# Fitting a minibinder to a helical patch on a STAS/SEC14 protein

The surface this binder covers is a largely hydrophobic helix, bordered by a more polar stretch that carries arginines. It belongs to a STAS/SEC14 domain-containing protein from Chloroflexota, and the binder is a helical miniprotein of 94 residues.

Target sequence: MAITTNWWLKDIVIGIVMAGDFTAEDLTSAANTAYALIDSSDEPYVHVLLDNTDIGQTKARAAEMNRAAQPLMKHGRLGWLVVYGKNNVLTRFATNVVMQLVHNRFRMVNTLEEALDFLTNLHDQIPNYETWQGQQTASTVEAAESVSEPTNKQADQS

Starting binder: MEKIALKLIDEKAEELKKEYKEKYGLTDENVDIIVELAKAAVKMGASLDEALDFAEDIAEVMAENPMDGEKIKEGMKKFLAKIQKYLEEKEEKQ

The two are predicted to dock like this:
Amino acid sequence: MAITTNWWLKDIVIGIVMAGDFTAEDLTSAANTAYALIDSSDEPYVHVLLDNTDIGQTKARAAEMNRAAQPLMKHGRLGWLVVYGKNNVLTRFATNVVMQLVHNRFRMVNTLEEALDFLTNLHDQIPNYETWQGQQTASTVEAAESVSEPTNKQADQS
Amino acid sequence: MEKIALKLIDEKAEELKKEYKEKYGLTDENVDIIVELAKAAVKMGASLDEALDFAEDIAEVMAENPMDGEKIKEGMKKFLAKIQKYLEEKEEKQ
Repeated sequence: MAITTNWWLKDIVIGIVMAGDFTAEDLTSAANTAYALIDSSDEPYVHVLLDNTDIGQTKARAAEMNRAAQPLMKHGRLGWLVVYGKNNVLTRFATNVVMQLVHNRFRMVNTLEEALDFLTNLHDQIPNYETWQGQQTASTVEAAESVSEPTNKQADQS
Repeated sequence: MEKIALKLIDEKAEELKKEYKEKYGLTDENVDIIVELAKAAVKMGASLDEALDFAEDIAEVMAENPMDGEKIKEGMKKFLAKIQKYLEEKEEKQ
């Protein structure tokens, strides 16, 4: 389970965390999961944050990674893909080359804070990060407790 | 050595143009971009073999993503310019 894919901000921002060594099959699975998450959202665009902080190594070549990522990259409602975390210079270069060919809404930054600044300044629909952290914490508690309060989204806010 | 690898890539450029045109349907301009990217990879620490493997990976990606050729060229030119500036700044810090 080298790659995890889930909502960080429900229906708006998907987080993908790459931790440890991975294969092209791992990328395919992550891309398919992200594709399904975008399909489940009614938002005009869904953005992706990709956390490379603990990324390991792969034997997959750039062309294999491109093919694994294609379902996600070809989703019509994929917004921005923002990558952050530690990457050596050669890896950053190679990733940027491939992404220029397949998806022009792509950005690499150094930290999560920079990634969040980019996204929140880009689009009014993306609220302050403090709200995301509150929602993630509440989601974890809700999963553990089976919290009773059904949170209906209020029509006048959406 | 880096200098030797860069020279060998330049010497191979015409061969790559013939090969990649036949294999992947790429234009000479596409291959010129690929050659510059391979050379940039060498300047960033890739071996000659790694740079040539990367070149063919890029060629495969270009063939599989028949996007607007002019927009791809413009994006790659801007990206290469940024990389050249980065490499120049790194050399100055030495």

Every structure here, and every gain, loss or lack of change, is computed rather than measured. Each candidate mutates the best design so far and is compared with it.

## 1. Positions 57 and 64

What happens with isoleucine in place of Asp57 and tyrosine in place of Glu64? The predicted effect is negative, so the starting design stays.

The binder's Asp57 forms a salt bridge with target Arg61 and a hydrogen bond to the backbone of Ala62. Its Glu64 pairs with target Arg67 and hydrogen-bonds to Asn66. The candidate cannot be placed reliably on the target. Losing acids opposite arginines is a plausible cause, though neither mutation is tested alone.

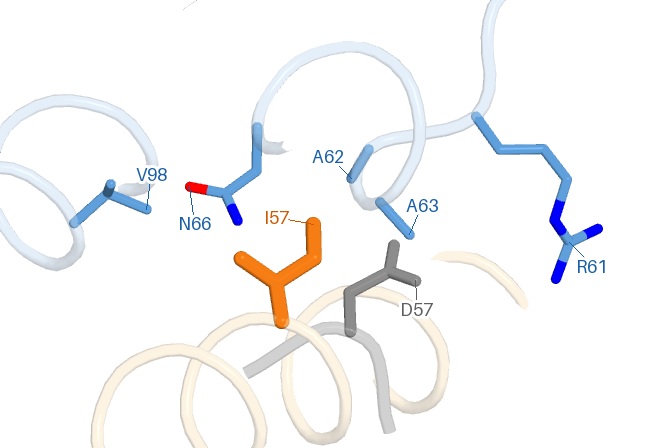
Isoleucine (orange) in place of Asp57 (gray), with target Arg61, Ala62, Ala63, Asn66 and Val98 in blue. These views use one predicted model apiece and draw its polar contacts as dashes; the text counts only contacts that most of the models share.

## 2. Position 46

How does aspartate fare in place of Ala46? Its predicted effect is negative, and alanine remains.

Ala46 sits in a binder loop against target Leu90. The modelled arrangement with aspartate is uncertain, but a charged group would presumably pay to shed water beside a leucine.

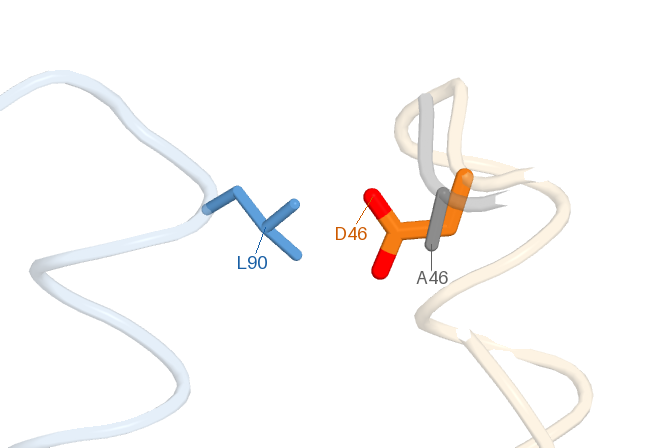
Aspartate in place of Ala46, overlaid on the earlier design's pose beside target Leu90.

## 3. Positions 44 and 54

What about aspartate in place of Met44, together with valine in place of Phe54? The pair has a negative predicted effect and is dropped.

Met44, on the binder's second helix, touches target Val89 and Phe93. Phe54, on the third, lies against target Phe93, Ala94 and Val97. No dependable complex emerges for this candidate. Either the added charge or the smaller side chain could spoil the hydrophobic fit.

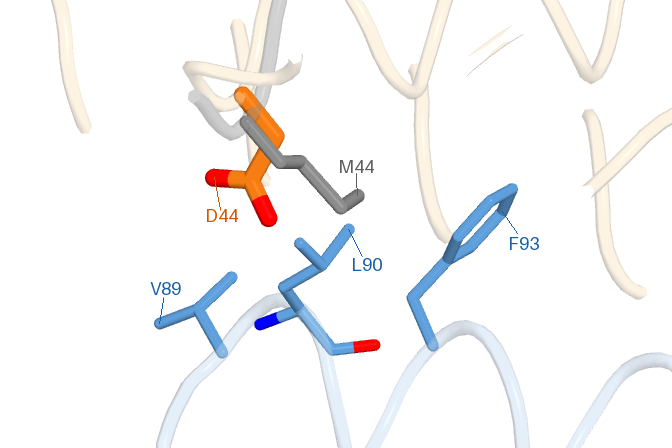
Aspartate in place of Met44, overlaid on the earlier design's pose with target Val89, Leu90 and Phe93.

## 4. Position 79

What does tyrosine do in place of Phe79? The predicted effect is positive, and Tyr79 joins the best design so far.

From the binder's fourth helix, either ring meets target Phe93, Asn96 and Val97, so the contacts do not explain the gain. A hydroxyl may suit the polar surroundings of Asn96, although no new hydrogen bond appears.

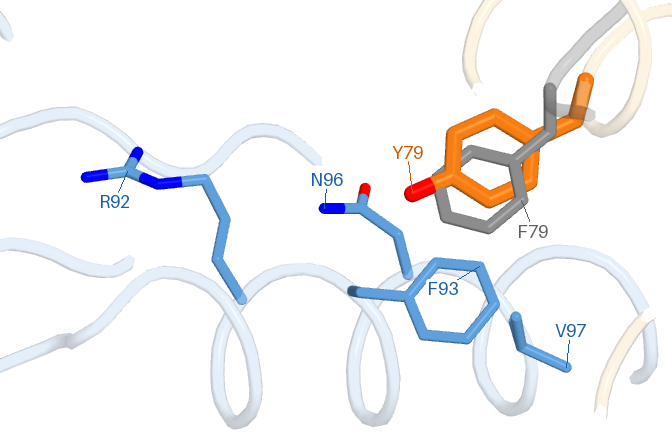
Tyrosine in place of Phe79, with target Arg92, Phe93, Asn96 and Val97.

## 5. Position 54

And valine in place of Phe54, this time alone? The predicted effect is strongly negative, so phenylalanine stays.

Without the ring against target Phe93, Ala94 and Val97, the prediction settles on no trustworthy placement. Valine is probably too short to fill that space, and its branching near the backbone is also less favorable in a helix.

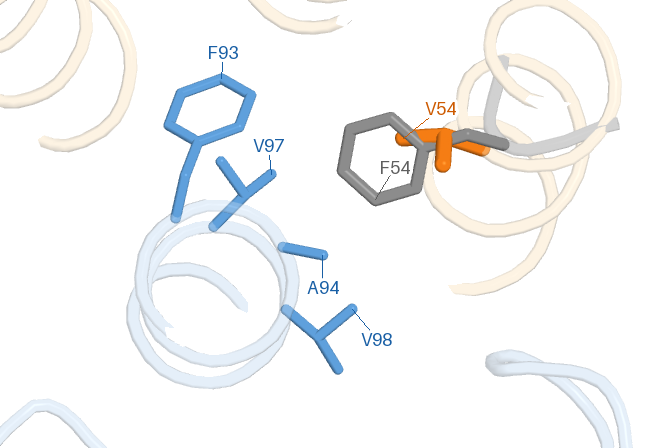
Valine in place of Phe54, overlaid on the earlier design's pose with target Phe93, Ala94, Val97 and Val98.

## 6. Positions 65 and 79

What follows from glutamine in place of Asn65 and leucine in place of Tyr79? Together their predicted effect is negative, and neither is kept.

In a binder loop, Asn65 only grazes target Gln70, Leu101 and Val102, whereas glutamine rests against Val102. Leucine keeps the partners of Tyr79, but binder Met76 loses target Gln100. An aromatic ring at 79 may cover the surface better, though the two mutations cannot be separated here.

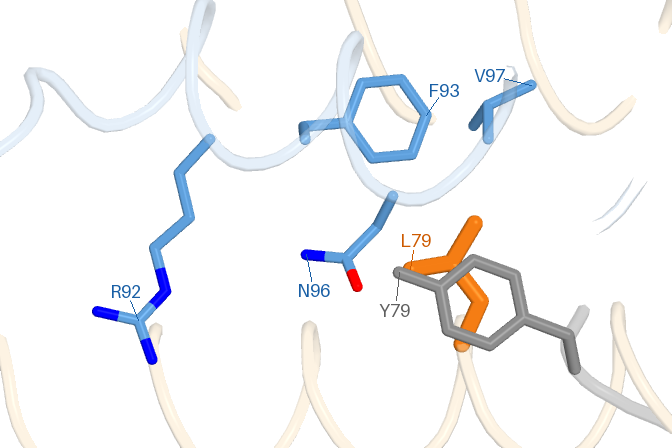
Leucine in place of Tyr79, with target Arg92, Phe93, Asn96 and Val97.

## 7. Position 54

How does the design respond to leucine in place of Phe54? The predicted effect is negative, and the candidate is set aside.

Leucine still reaches target Phe93 and Ala94 but misses Val97. Being hydrophobic is apparently not enough, and the reach of the ring seems to matter too.

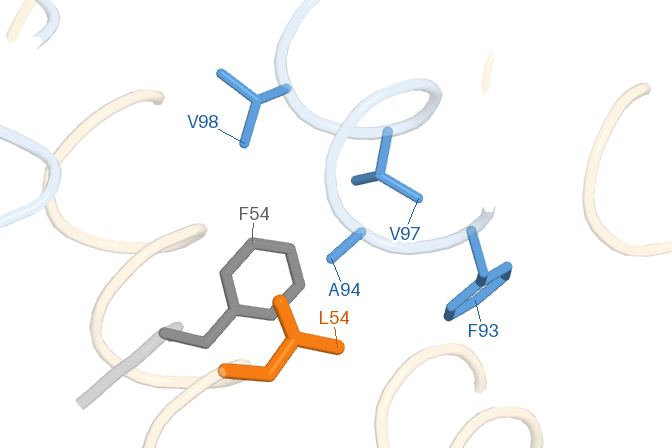
Leucine in place of Phe54, with target Phe93, Ala94, Val97 and Val98.

## 8. Positions 46 and 54

What if we have valine in place of Ala46 and tyrosine in place of Phe54? This combination has a strongly negative predicted effect and is discarded.

The original residues meet target Leu90 and the patch around Phe93, respectively. Where their replacements sit is unclear, because the complex is not reliably modelled. Both add bulk, so crowding is possible, but this candidate cannot tell us which matters more.

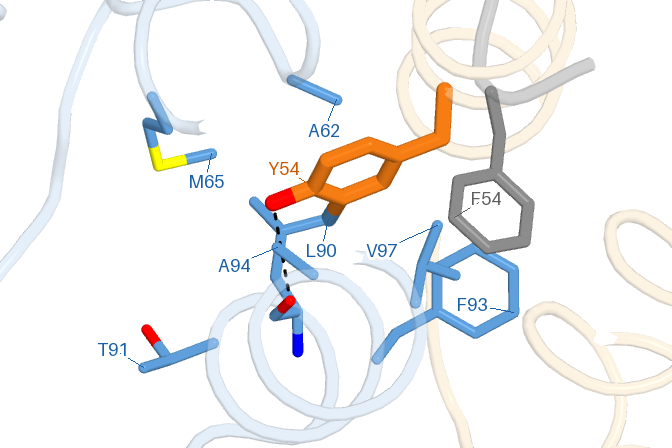
Tyrosine in place of Phe54, with target residues including Leu90, Phe93, Ala94 and Val97.

## 9. Position 54

What does tyrosine in place of Phe54 do by itself? Its predicted effect is negative, leaving Phe54 in the design.

Tyrosine retains target Phe93, Ala94 and Val97 and adds a hydrogen bond to the backbone of Ala94, while binder Asp53 loses its packing against target Arg61. The new bond may not repay the cost of burying a hydroxyl. The setback is milder than that of the previous pair, suggesting that Val46 adds harm in that combination.

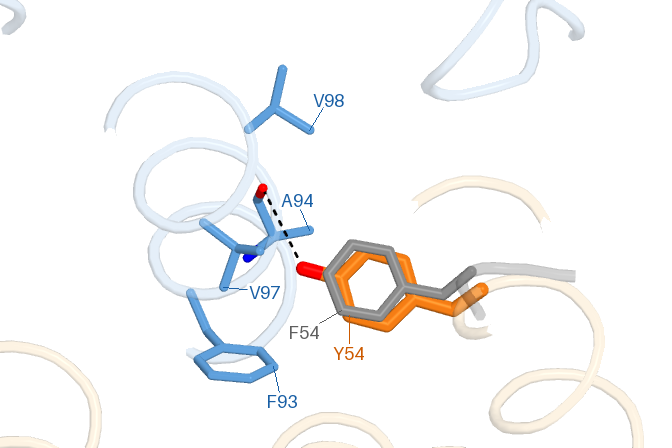
Tyrosine in place of Phe54, with target Phe93, Ala94, Val97 and Val98.

## 10. Position 40

What comes of methionine in place of Ala40? The predicted effect is about neutral, and alanine is retained.

Both side chains touch target Phe93 from the binder's second helix. The longer one finds no additional partner, which may be why it brings no clear gain.

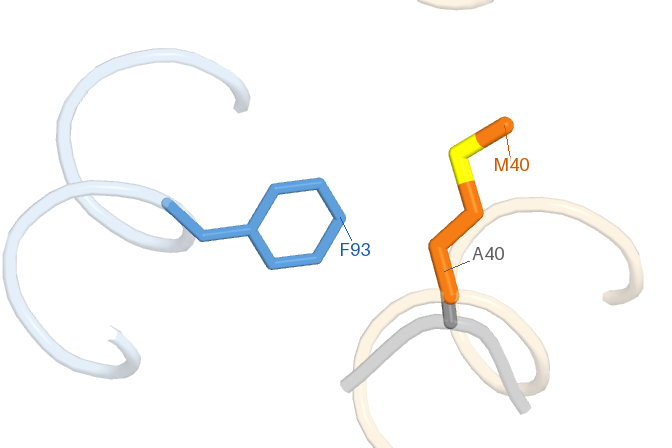
Methionine in place of Ala40, beside target Phe93.

## 11. Position 56

How about aspartate in place of Glu56? Here the predicted effect is positive, and Asp56 is carried forward.

Glu56, on the binder's third helix, has no consistent contact with the target, and aspartate merely brushes target Arg61. Binder Val61 also recovers a contact with target Ala63 seen in the starting design. The shorter acid may let the helix settle differently, but these small changes offer little explanation.

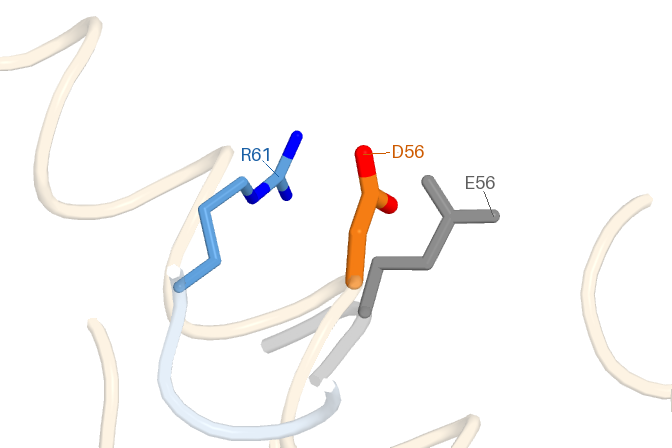
Aspartate in place of Glu56, near target Arg61.

## 12. Position 61

Where does isoleucine in place of Val61 lead? The mutation has a positive predicted effect and enters the best design so far.

Also on the third helix, isoleucine keeps valine's contacts with target Ala63, Asn66 and Leu101 and extends to Val98. Binder Glu64 loses its hydrogen bond to target Asn66, but fuller hydrophobic packing appears to outweigh that.

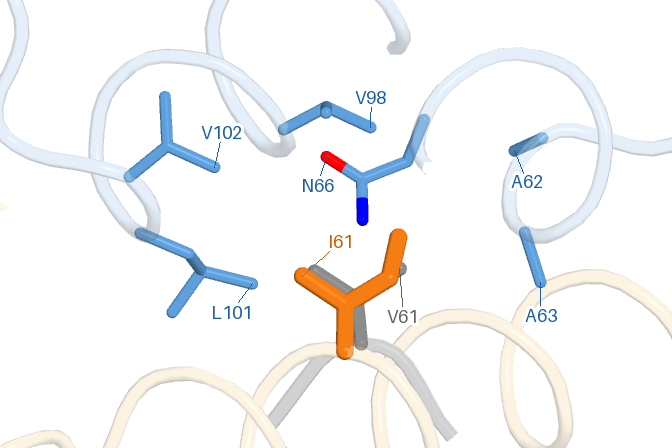
Isoleucine in place of Val61, with target residues including Ala63, Asn66, Val98 and Leu101.

## 13. Position 46

What would you expect of methionine in place of Ala46? The predicted effect is essentially neutral, so Ala46 stays.

Methionine meets target Leu90, as alanine does. Binder Glu64 regains its hydrogen bond to target Asn66, but Asp53 loses a salt bridge to target Arg61. Binder Met44 and Ile58 also lose target Leu90 and Leu101, respectively. These changes may roughly cancel.

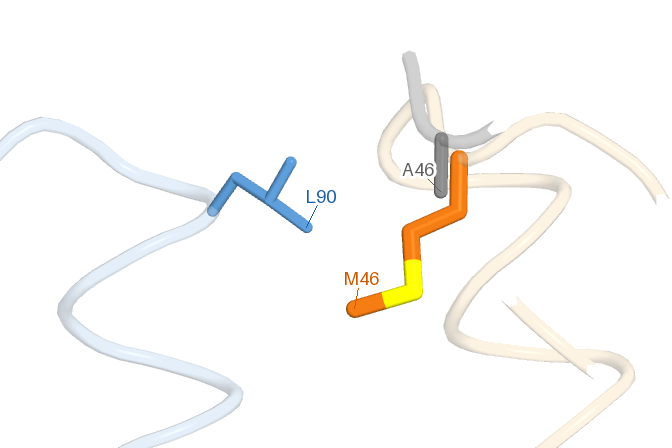
Methionine in place of Ala46, beside target Leu90.

## 14. Positions 44 and 72

What results from leucine in place of Met44 and glutamine in place of Ile72? The predicted effect is positive, and both mutations are kept.

By now Met44 touches target Val89, Leu90 and Phe93, while leucine touches only Phe93. On the binder's fourth helix, Ile72 meets target His103, whereas glutamine has no lasting partner. Lost contacts do not account for a gain. Leucine's lower flexibility or glutamine's ease in water might help, but neither can be credited alone.

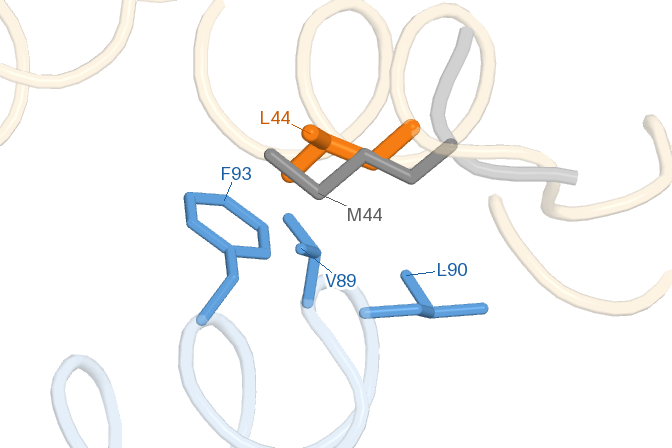
Leucine in place of Met44, with target Val89, Leu90 and Phe93.

## 15. Position 44

And what of lysine in place of Leu44? Its predicted effect is strongly negative, and leucine remains.

Lysine leaves target Phe93 and lies against Val89 and Leu90. Binder Ala41 and Tyr86 pick up target Phe93 and Val89, respectively, while binder Met76 loses target Val97. The likely problem is a charge placed against a nonpolar surface.

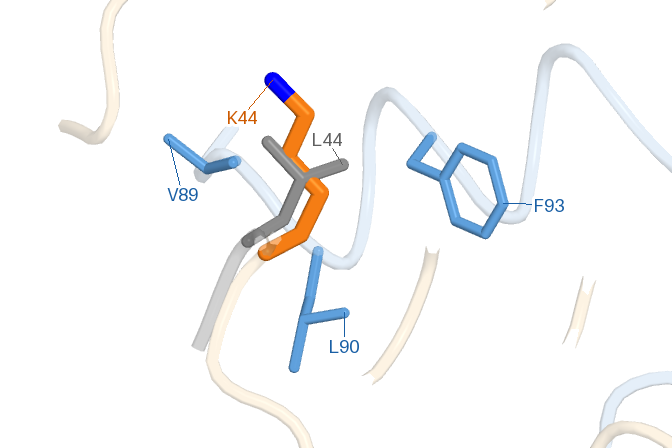
Lysine in place of Leu44, with target Val89, Leu90 and Phe93.

## What this target wants from a binder

The best design overall is candidate 14, which carries Leu44, Asp56, Ile61, Gln72 and Tyr79. Relative to the start, their combined predicted effect is strongly positive, and the interface is modelled with confidence.

Final binder: MEKIALKLIDEKAEELKKEYKEKYGLTDENVDIIVELAKAAVKLGASLDEALDFADDIAEIMAENPMDGEKQKEGMKKYLAKIQKYLEEKEEKQ

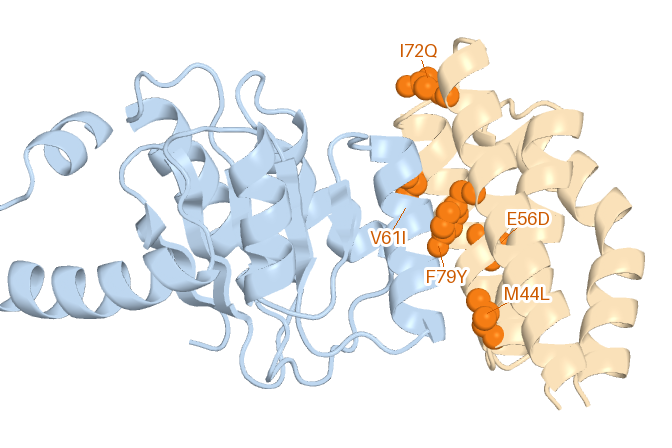
The final complex, with the target pale blue, the binder pale orange and the side chains that differ from the start as orange spheres.

The predictions favor a closely fitted hydrophobic face around target Phe93 and Val97. On the binder, that means phenylalanine at 54, tyrosine at 79 and a nonpolar residue such as leucine at 44, supported by Leu37 and Ile83. Alanine suffices at 40 and 46. Isoleucine at 61 extends the face over target Val98 and Leu101.

Along the polar border, the favored design keeps acids: binder Asp53 and Asp57 pair with target Arg61, and binder Glu60 with target Arg67. Aspartate is also preferred to glutamate at 56.

The predictions argue against charge at 44, aspartate at 46, and replacing the acids at 57 and 64 together. At 54, they disfavor both smaller aliphatic side chains and an added hydroxyl, even one that makes a hydrogen bond.